An aspartate on a helix, with a glutamate beside it and two leucines about a turn away, marks this site on a rhodanese domain-containing protein from Pseudomonadota. The binder was an antibody Fv.

Target: MRTLILCVVLWLSSSLVASEKPYAPESLPGATILTAEEVISLILANPDLIVIDSRKKTEYIKGHIEGAINILNTELLLEDLDLLVPDRTTALLFYCNGLRCLRSSDSITRVVGWGYTNIYWFRGGWKEWTEKRLPVVTE

Starting Fv: VH: QVQLVQSGAEVKKPGASVKVSCKAFGYTFTDHNIHWVRQAPGQGLEWVGWIDADDGETNYAQKFQGRVTMTRDTSISTAYMELSRLRSDDTAVYYCARDSKALGSLAIWGQGTMVTVSS VL: DIQMTQSPSSVSASVGDRVTIACRASESIGTDLNWYQQRPGKAPQLLIYAAKNLLSGVPSRFSGSGSGTDFTLTINSLQPEDFATYYCQQSDSDPWTFGGGTKLEIK

Computed backbone of the complex, before any changes:
């Protein structure tokens, strides 16, 4: 439902969409964009993968990807990430709500700037995950 | 290396005040709250409150309201806890600890400061 | 104030045993539950945050579970260094409150 609205919004460039959030970048230096299916493959292949849900806590508790930890982009600090992930080569996967969510791209920009070298981005995010009816964990 | 270093042990009489310091090393002091937690001999941990190192906002447990004052000096990366009108049951080790919003927890603790209140 | 009830208050166990410690909140705290280990004469150390997430460097024999009001710390295959006091603590709301502690002693 949101995907169709986003496609129409981009194509129309009209005042009817003036209040809509901008799209997240189509790529980010230092990050590999994954589809939901590729996320599943990565999780299965990498038991040490850290999945970071960049959404608000209220969204996270209603459903998230199994094993994901919730860290809002504005609360993502180097000294805290070092306590969780001291090895800068550890695989990190970031996601948020979807194509109009800037939180996961901001988080990725931060961690790439801090020298983390193995970064994945699930840009389609929670919207893609739930539209494909993939497994959900609640708190 | 990230650490919190506290001032030395204090012996006080009932009715006096004590001020414990907590100096931060190895991180941006203003990015985190400093919490204070005490532990009476042989007892569990008791939360006293926190101070926001950036703007100085505080929140105290109701039990300490009116007797505790938490302050900080950002120029020397140091937090303080002052407890007034001391009683013998304020005898405890007082810890400072840095929070982390991402963890929702107290990952870094000072070594503790023993405060003894006796006649 | 959210009350945290820990049980048991103490436990005697042998090296190699499995130990389970329970923590109950007086109202729902979601997953805002932390576990600390404290050795005699030392400051507490964070083991687990957000109910189940091990801090880096914590041995995998430690695990946490639960949400809402009922939480569990499990230590599989106890080691000599695990004999200490364990505290749960909620961070859902101020005042942050601790359980009464569980002292784990060698049998």
């Amino acid at each position: 439902m949101r995907t169709l609205i986003l496609c129409v919004v981009l194509w129309l460039s009209s005042s009817l969409v003036a209040s809509e959030k901008p799209y997240a970048p189509e790529s980010l230096p230092g990050a590999t964009i994954l589809t939901a299916e590729e996320v599943i493959s990565l999780i299965l292949a990498n038991p040490d993968l850290i999945v970071i849900d960049s959404r608000k806590k209220t969204e996270y508790i209603k459903g998230h990807i199994e094993g994901a930890i919730n860290i809002l982009n504005t609360e993502l600090l180097l000294e805290d990430l070092d306590l969780l992930v001291p090895d800068r080569t550890t695989a990190l996967l970031f996601y948020c709500n979807g194509l109009r969510c800037l939180r996961s791209s901001d988080s990725i920009t931060r961690v790439v700037g801090w020298g983390y070298t193995n970064i994945y981005w699930f840009r389609g995010g929670w919207k893609e995950w739930t539209e494909k009816r993939l497994p959900v964990v609640t708190e | 290396q990230v650490q919190l270093v506290q001032s030395g042990a204090e012996v006080k009489k009932p009715g006096a005040s004590v001020k414990v310091s907590c100096k931060a090393f190895g991180y941006t002091f203003t990015d985190h709250n400093i919490h204070w937690v005490r532990q009476a001999p042989g007892q569990g941990l008791e939360w006293v409150g926190w101070i926001d190192a950036d703007d100085g906002e505080t929140n105290y447990a109701q039990k300490f309201q009116g007797r505790v004052t938490m302050t900080r000096d950002t120029s020397i990366s140091t937090a303080y806890m002052e407890l007034s009108r001391l009683r013998s049951d304020d005898t405890a080790v007082y810890y400072c600890a840095r929070d982390s919003k991402a963890l929702g927890s107290l990952a870094i603790w000072g070594q503790g400061t023993m405060v003894t209140v006796s006649s | 104030d959210i009350q945290m009830t820990q049980s048991p208050s103490s436990v005697s166990a042998s090296v190699g045993d499995r130990v389970t410690i329970a923590c109950r909140a007086s109202e729902s705290i979601g997953t805002d539950l932390n576990w600390y280990q404290q050795r005699p004469g030392k400051a507490p150390q964070l083991l687990i945050y957000a109910a189940k997430n091990l801090l880096s460097g914590v041995p995998s024999r430690f695990s946490g579970s639960g949400s809402g009001t009922d939480f569990t710390l499990t230590i599989n295959s106890l080691q000599p260094e695990d004999f200490a006091t364990y505290y749960c603590q909620q961070s859902d709301s101020d005042p942050w409150t601790f359980g009464g502690g569980t002292k784990l002693e060698i049998k």

All structures and binding changes here were computed by a model, not measured. H: and L: mark the antibody's heavy and light chains, and target residues have no prefix. Numbering is sequential along each chain and follows no antibody scheme.

In the starting model that aspartate, Asp80, formed a salt bridge with H:Arg98 and a hydrogen bond with H:Ser100. CDR-H1 faced Glu79, while CDR-H3 also lay against Ile71, Glu75 and Leu84. The light chain met Leu83, Leu84 and Pro86 and made salt bridges to Lys57 and Glu139. Each design was built on the current lead, initially this Fv.

## Design 1: H:Tyr27→Arg

The H:Tyr27→Arg variant's predicted affinity for the target was maintained. This CDR-H1 tyrosine had only grazed Glu79, and arginine likewise just brushed Leu78 and Glu79, forming no salt bridge. Glu79 gained contact with H:Val2, traded its hydrogen bond from H:His32 to H:Thr28, and no longer sat near H:Asp31. These shifts may have cancelled out, and the mutation was not kept.

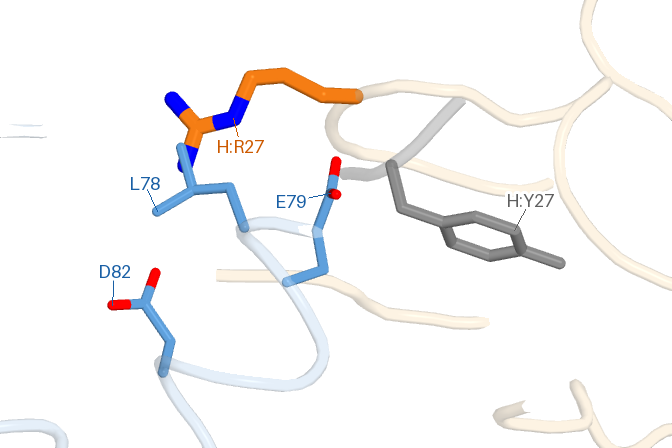
H:Tyr27→Arg, with the old side chain gray, the new one orange, and target Leu78, Glu79 and Asp82 blue. The close-ups each come from a single predicted structure, whose polar contacts are dashed; the text follows the consensus of the predictions, so the two can differ.

## Design 2: L:Asp32→Ser and L:Pro95→Ser

What L:Asp32→Ser with L:Pro95→Ser did to modelled binding was reduce it. L:Asp32 in CDR-L1 had paired with Lys57, whereas L:Pro95 in CDR-L3 had no consistent target contact. The variant could not be placed reliably. Losing the salt bridge is a plausible cause, but so is loosening a loop by removing its proline.

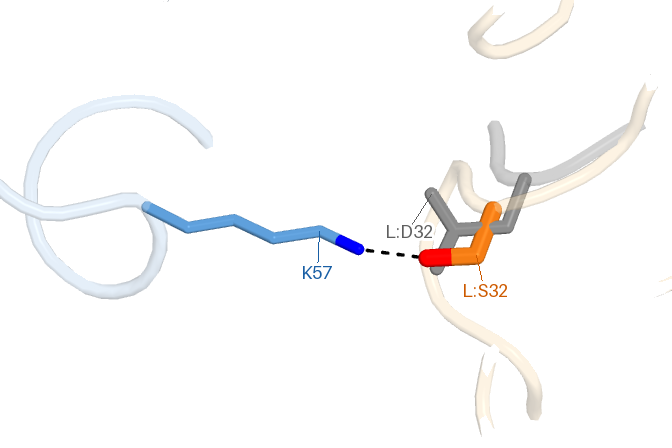
L:Asp32→Ser beside target Lys57.

## Design 3: L:Tyr49→Arg

Against the target, the L:Tyr49→Arg form was predicted to perform worse than the current lead. This framework tyrosine had rested against Leu84, and the arginine version gave no dependable structure. A charge was probably unwelcome beside that nonpolar side chain.

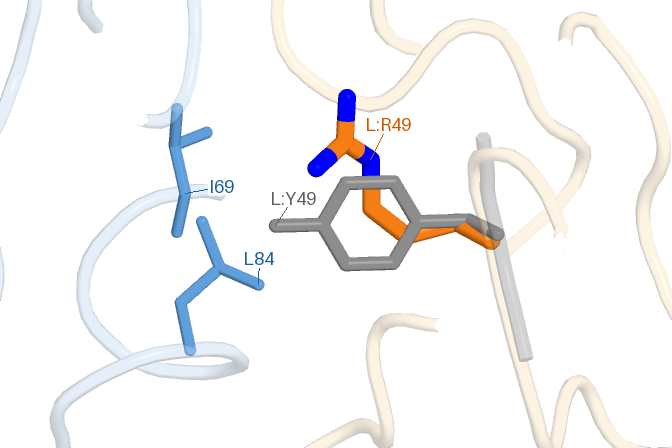
L:Tyr49→Arg with target Ile69 and Leu84.

## Design 4: H:Ser100→Asp

The mutation was H:Ser100→Asp, and the computed hold on the target became looser. The CDR-H3 serine had hydrogen-bonded to Asp80. The new binding geometry was uncertain, but replacing a hydroxyl with a carboxylate would be expected to set two negative charges against each other.

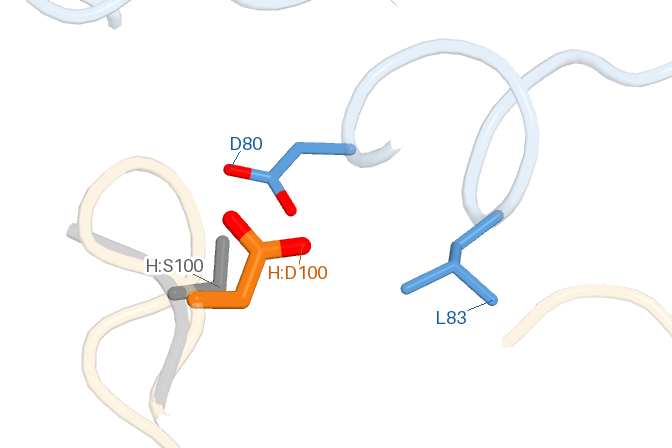
H:Ser100→Asp laid onto the current lead's pose, with target Asp80 and Leu83.

## Design 5: H:Ser100→Asp and H:Leu103→Lys

Set against the current lead, H:Ser100→Asp with H:Leu103→Lys was a weaker predicted binder. Both put charges into CDR-H3, where serine had bonded to Asp80 and leucine had leaned on Leu84. No trustworthy pose emerged. Lysine did not rescue the aspartate, though its own effect could not be separated out.

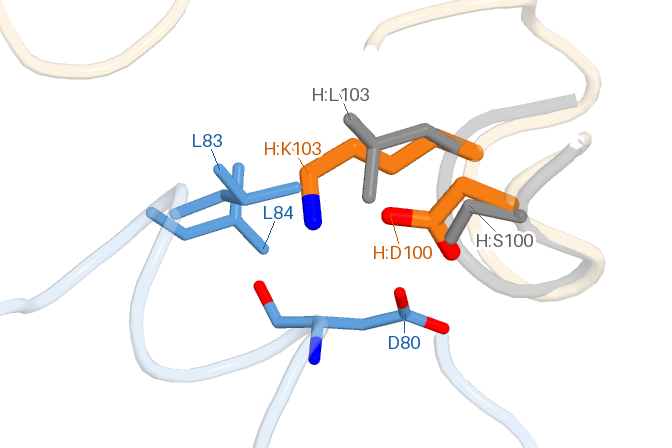
H:Ser100→Asp and H:Leu103→Lys laid onto the current lead's pose, with target Asp80, Leu83 and Leu84.

## Design 6: L:Asn53→Met

With L:Asn53→Met, predicted affinity decreased. The CDR-L2 asparagine had lightly touched Ile69, which might seem a good partner for methionine, yet the model found no convincing arrangement for the variant. The contacts do not explain this loss.

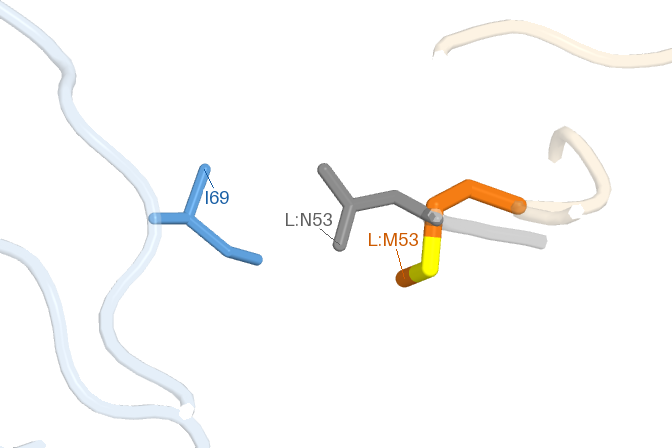
L:Asn53→Met next to target Ile69.

## Design 7: L:Ser56→Thr

Relative to the current lead, L:Ser56→Thr reduced computed binding. This CDR-L2 serine had sat against Pro86 and shared a main-chain hydrogen bond with Leu83. Threonine's placement was unresolved, but its extra methyl may have been hard to fit where the two backbones came so close.

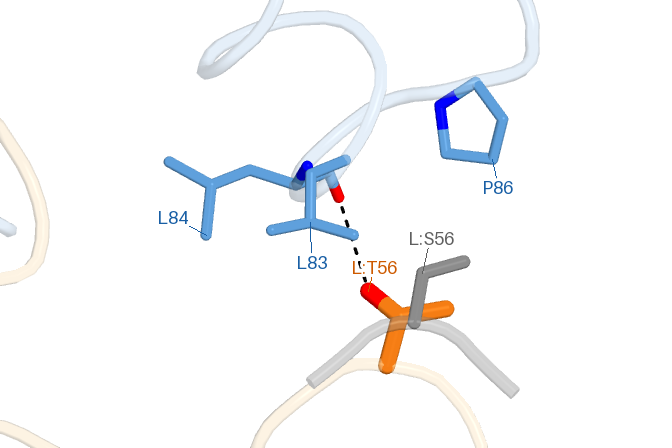
L:Ser56→Thr with target Leu83, Leu84 and Pro86.

## Design 8: H:Leu103→Ile

The H:Leu103→Ile form performed worse than the current lead in the prediction. Leucine had packed against Leu84, and the isoleucine complex was too uncertain to read. Both are nonpolar and equal in size, so branching nearer the backbone may have spoiled the fit or the shape of CDR-H3.

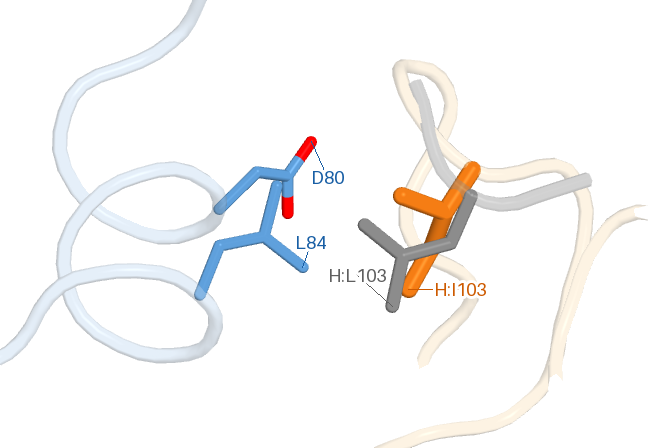
H:Leu103→Ile with target Asp80 and Leu84.

## Design 9: H:His32→Tyr and L:Asp32→Val

Here H:His32→Tyr came with L:Asp32→Val, and the modelled grip loosened. The CDR-H1 histidine had hydrogen-bonded to Glu79, and the aspartate had bridged to Lys57. Valine cannot make that ion pair, but with two mutations and no reliable structure, neither could be singled out.

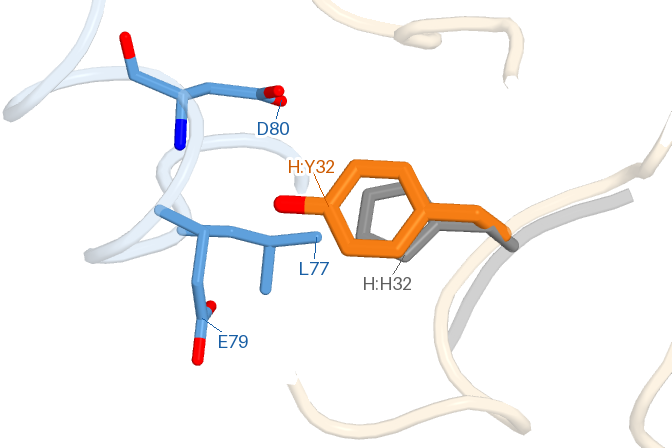
H:His32→Tyr with target Leu77, Glu79 and Asp80.

## Design 10: H:Asp31→Tyr

The H:Asp31→Tyr variant was predicted to bind about as well as the current lead. It removed a CDR-H1 negative charge from beside Glu79, but tyrosine only skimmed that residue, and H:Ala102 lost its packing against Ile71. Any relief of repulsion may have been offset, and the lead stayed unchanged.

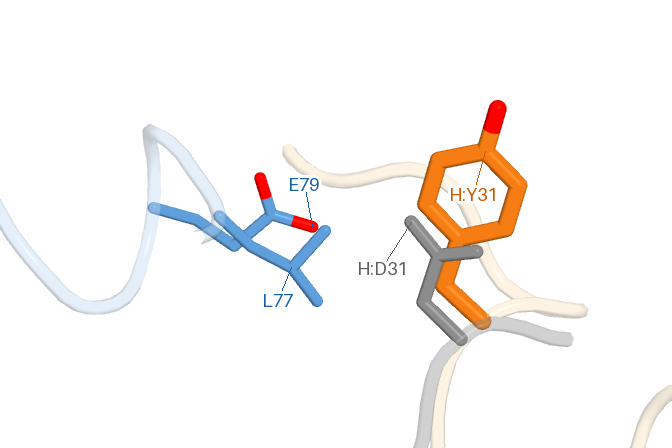
H:Asp31→Tyr with target Leu77 and Glu79.

## Design 11: H:Ser100→Arg and L:Asp32→Asn

For H:Ser100→Arg with L:Asp32→Asn, computed affinity decreased. The original residues had engaged Asp80 and Lys57 respectively, and their replacements could not be positioned with confidence. Arginine might in principle pair with Asp80, but it may have fitted poorly, or neutralizing the partner of Lys57 may have outweighed any gain.

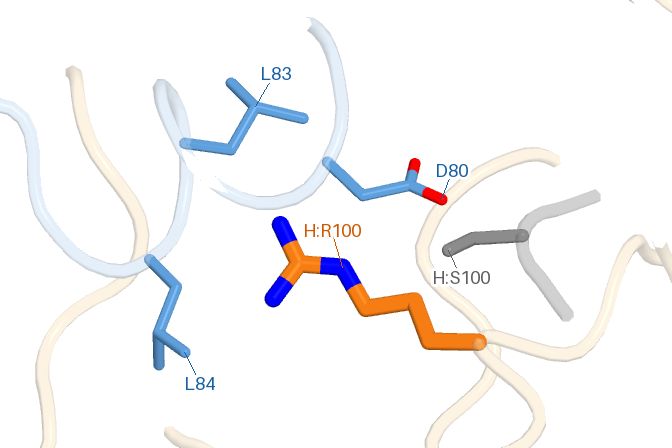
H:Ser100→Arg with target Asp80, Leu83 and Leu84.

## Design 12: H:His32→Asn

H:His32→Asn did essentially nothing to predicted binding. Histidine's hydrogen bond to Glu79 gave way to glancing contacts with Leu77 and Glu79, while H:Asp31 settled against Leu77. That bond was apparently dispensable or compensated by the new packing. The mutation was not carried forward.

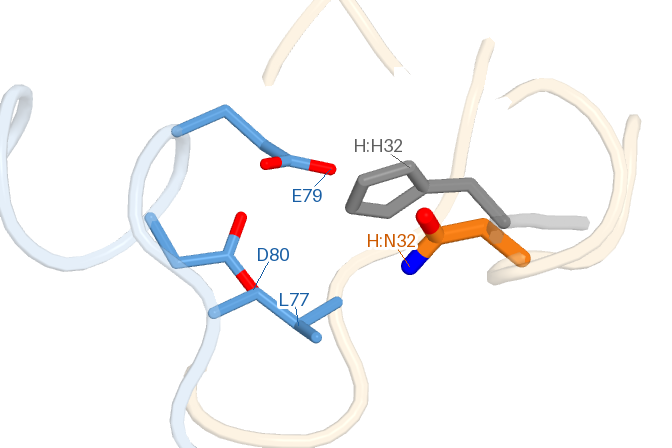
H:His32→Asn with target Leu77, Glu79 and Asp80.

## Design 13: H:Ser100→Phe

Against the target, the H:Ser100→Phe form was predicted to perform better than the current lead, and replaced it. Where serine had offered a hydrogen bond to Asp80, the ring packed against Asp80, Leu83 and Leu84. Asp80 gained a hydrogen bond from the H:Lys101 backbone, and both H:Lys101 and H:Asp31 now lay against Leu77.

The likely lesson is that this position, despite its acidic neighbor, was within reach of a nonpolar patch. Phenylalanine could cover the leucines without the charge that aspartate or arginine had brought, while the backbone supplied Asp80 with a polar partner.

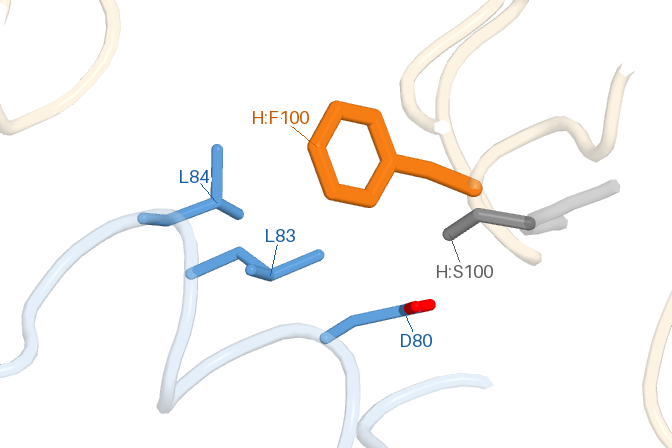
H:Ser100→Phe with target Asp80, Leu83 and Leu84.

## Design 14: H:Asp31→Asn and L:Ile29→Val

The mutations were H:Asp31→Asn and L:Ile29→Val, and the predicted hold became far tighter, making this the current lead. Asparagine kept the packing against Leu77 and turned a like-charge encounter with Glu79 into a hydrogen bond. In CDR-L1, isoleucine had made no steady contact and valine just reached Glu139. L:Tyr49 also gained packing against Ile69.

An amide keeps aspartate's shape but can donate a hydrogen bond, one that tyrosine had not formed here. That is an appealing explanation, but neither mutation was tested alone, so the gain belongs to the pair.

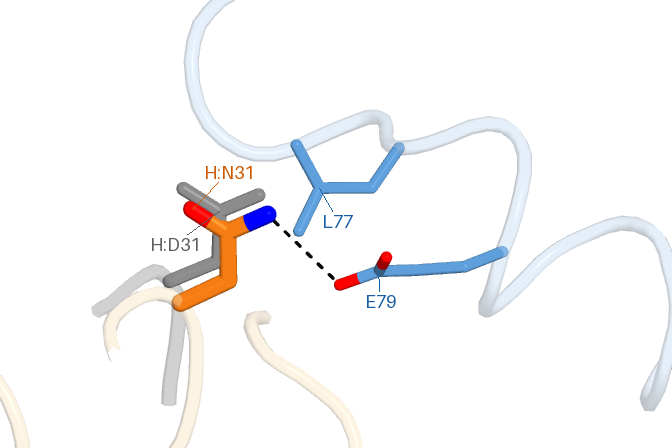
H:Asp31→Asn with target Leu77 and Glu79.

## Design 15: L:Tyr49→Val

Set against the current lead, the L:Tyr49→Val variant was a stronger predicted binder, and it was kept. Tyrosine had pressed against Ile69 and Leu84, whereas valine scarcely reached Leu84. H:Leu103 switched from Leu84 to Ile69, L:Asn53 also packed against Ile69, and H:Ala102 gained contact with Glu75. Hydrogen bonds from the H:Thr28 backbone to Glu79 and from H:His32 to Asp80 were lost.

A smaller nonpolar residue may have let its neighbors settle more closely, which a long, charged arginine presumably could not do in the earlier background.

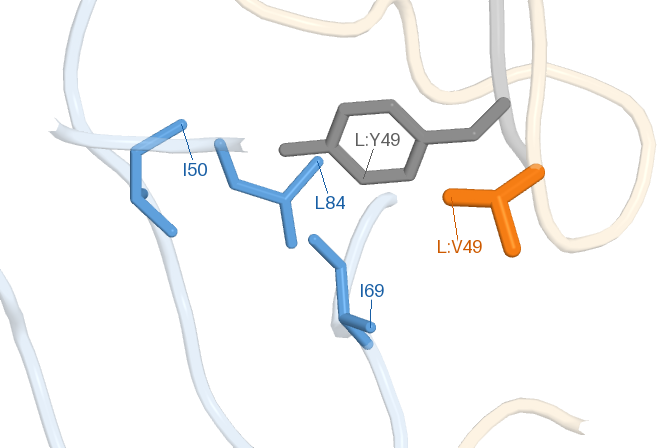
L:Tyr49→Val with target Ile50, Ile69 and Leu84.

## What the predictions favor

Design 15 was the best overall, with far better predicted binding than the start. It carried H:Asp31→Asn, H:Ser100→Phe, L:Ile29→Val and L:Tyr49→Val.

Final Fv: VH: QVQLVQSGAEVKKPGASVKVSCKAFGYTFTNHNIHWVRQAPGQGLEWVGWIDADDGETNYAQKFQGRVTMTRDTSISTAYMELSRLRSDDTAVYYCARDFKALGSLAIWGQGTMVTVSS VL: DIQMTQSPSSVSASVGDRVTIACRASESVGTDLNWYQQRPGKAPQLLIVAAKNLLSGVPSRFSGSGSGTDFTLTINSLQPEDFATYYCQQSDSDPWTFGGGTKLEIK

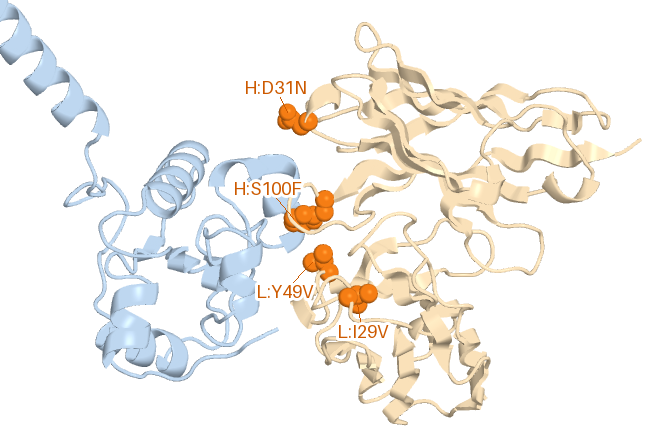
The final complex, with the target pale blue, the binder pale orange and the mutated side chains as orange spheres.

The predictions favored a binder that satisfied the target's acids while covering the nonpolar surface around them. At the center, that meant positive H:Arg98 against Asp80 and aromatic H:Phe100 across Asp80, Leu83 and Leu84. H:Lys101, H:Ala102 and H:Leu103 extended the packing over Leu77, Glu75, Ile71 and Ile69. Glu79 suited hydrogen-bond donors at H:31 and H:32, although the gain with H:Asn31 was seen only alongside L:Val29.

On the light chain, the models favored a small nonpolar residue at L:49, asparagine at L:53 against Ile69, and serine at L:56 beside Leu83 and Pro86. The salt bridge from L:Asp32 to Lys57 looked worth keeping, though every design that replaced this aspartate carried a second mutation.

The predictions argued against an acid at H:100 and probably H:31, arginine at L:49, and methionine at L:53. They also disfavored the seemingly mild swaps to β-branched side chains at H:103 and L:56.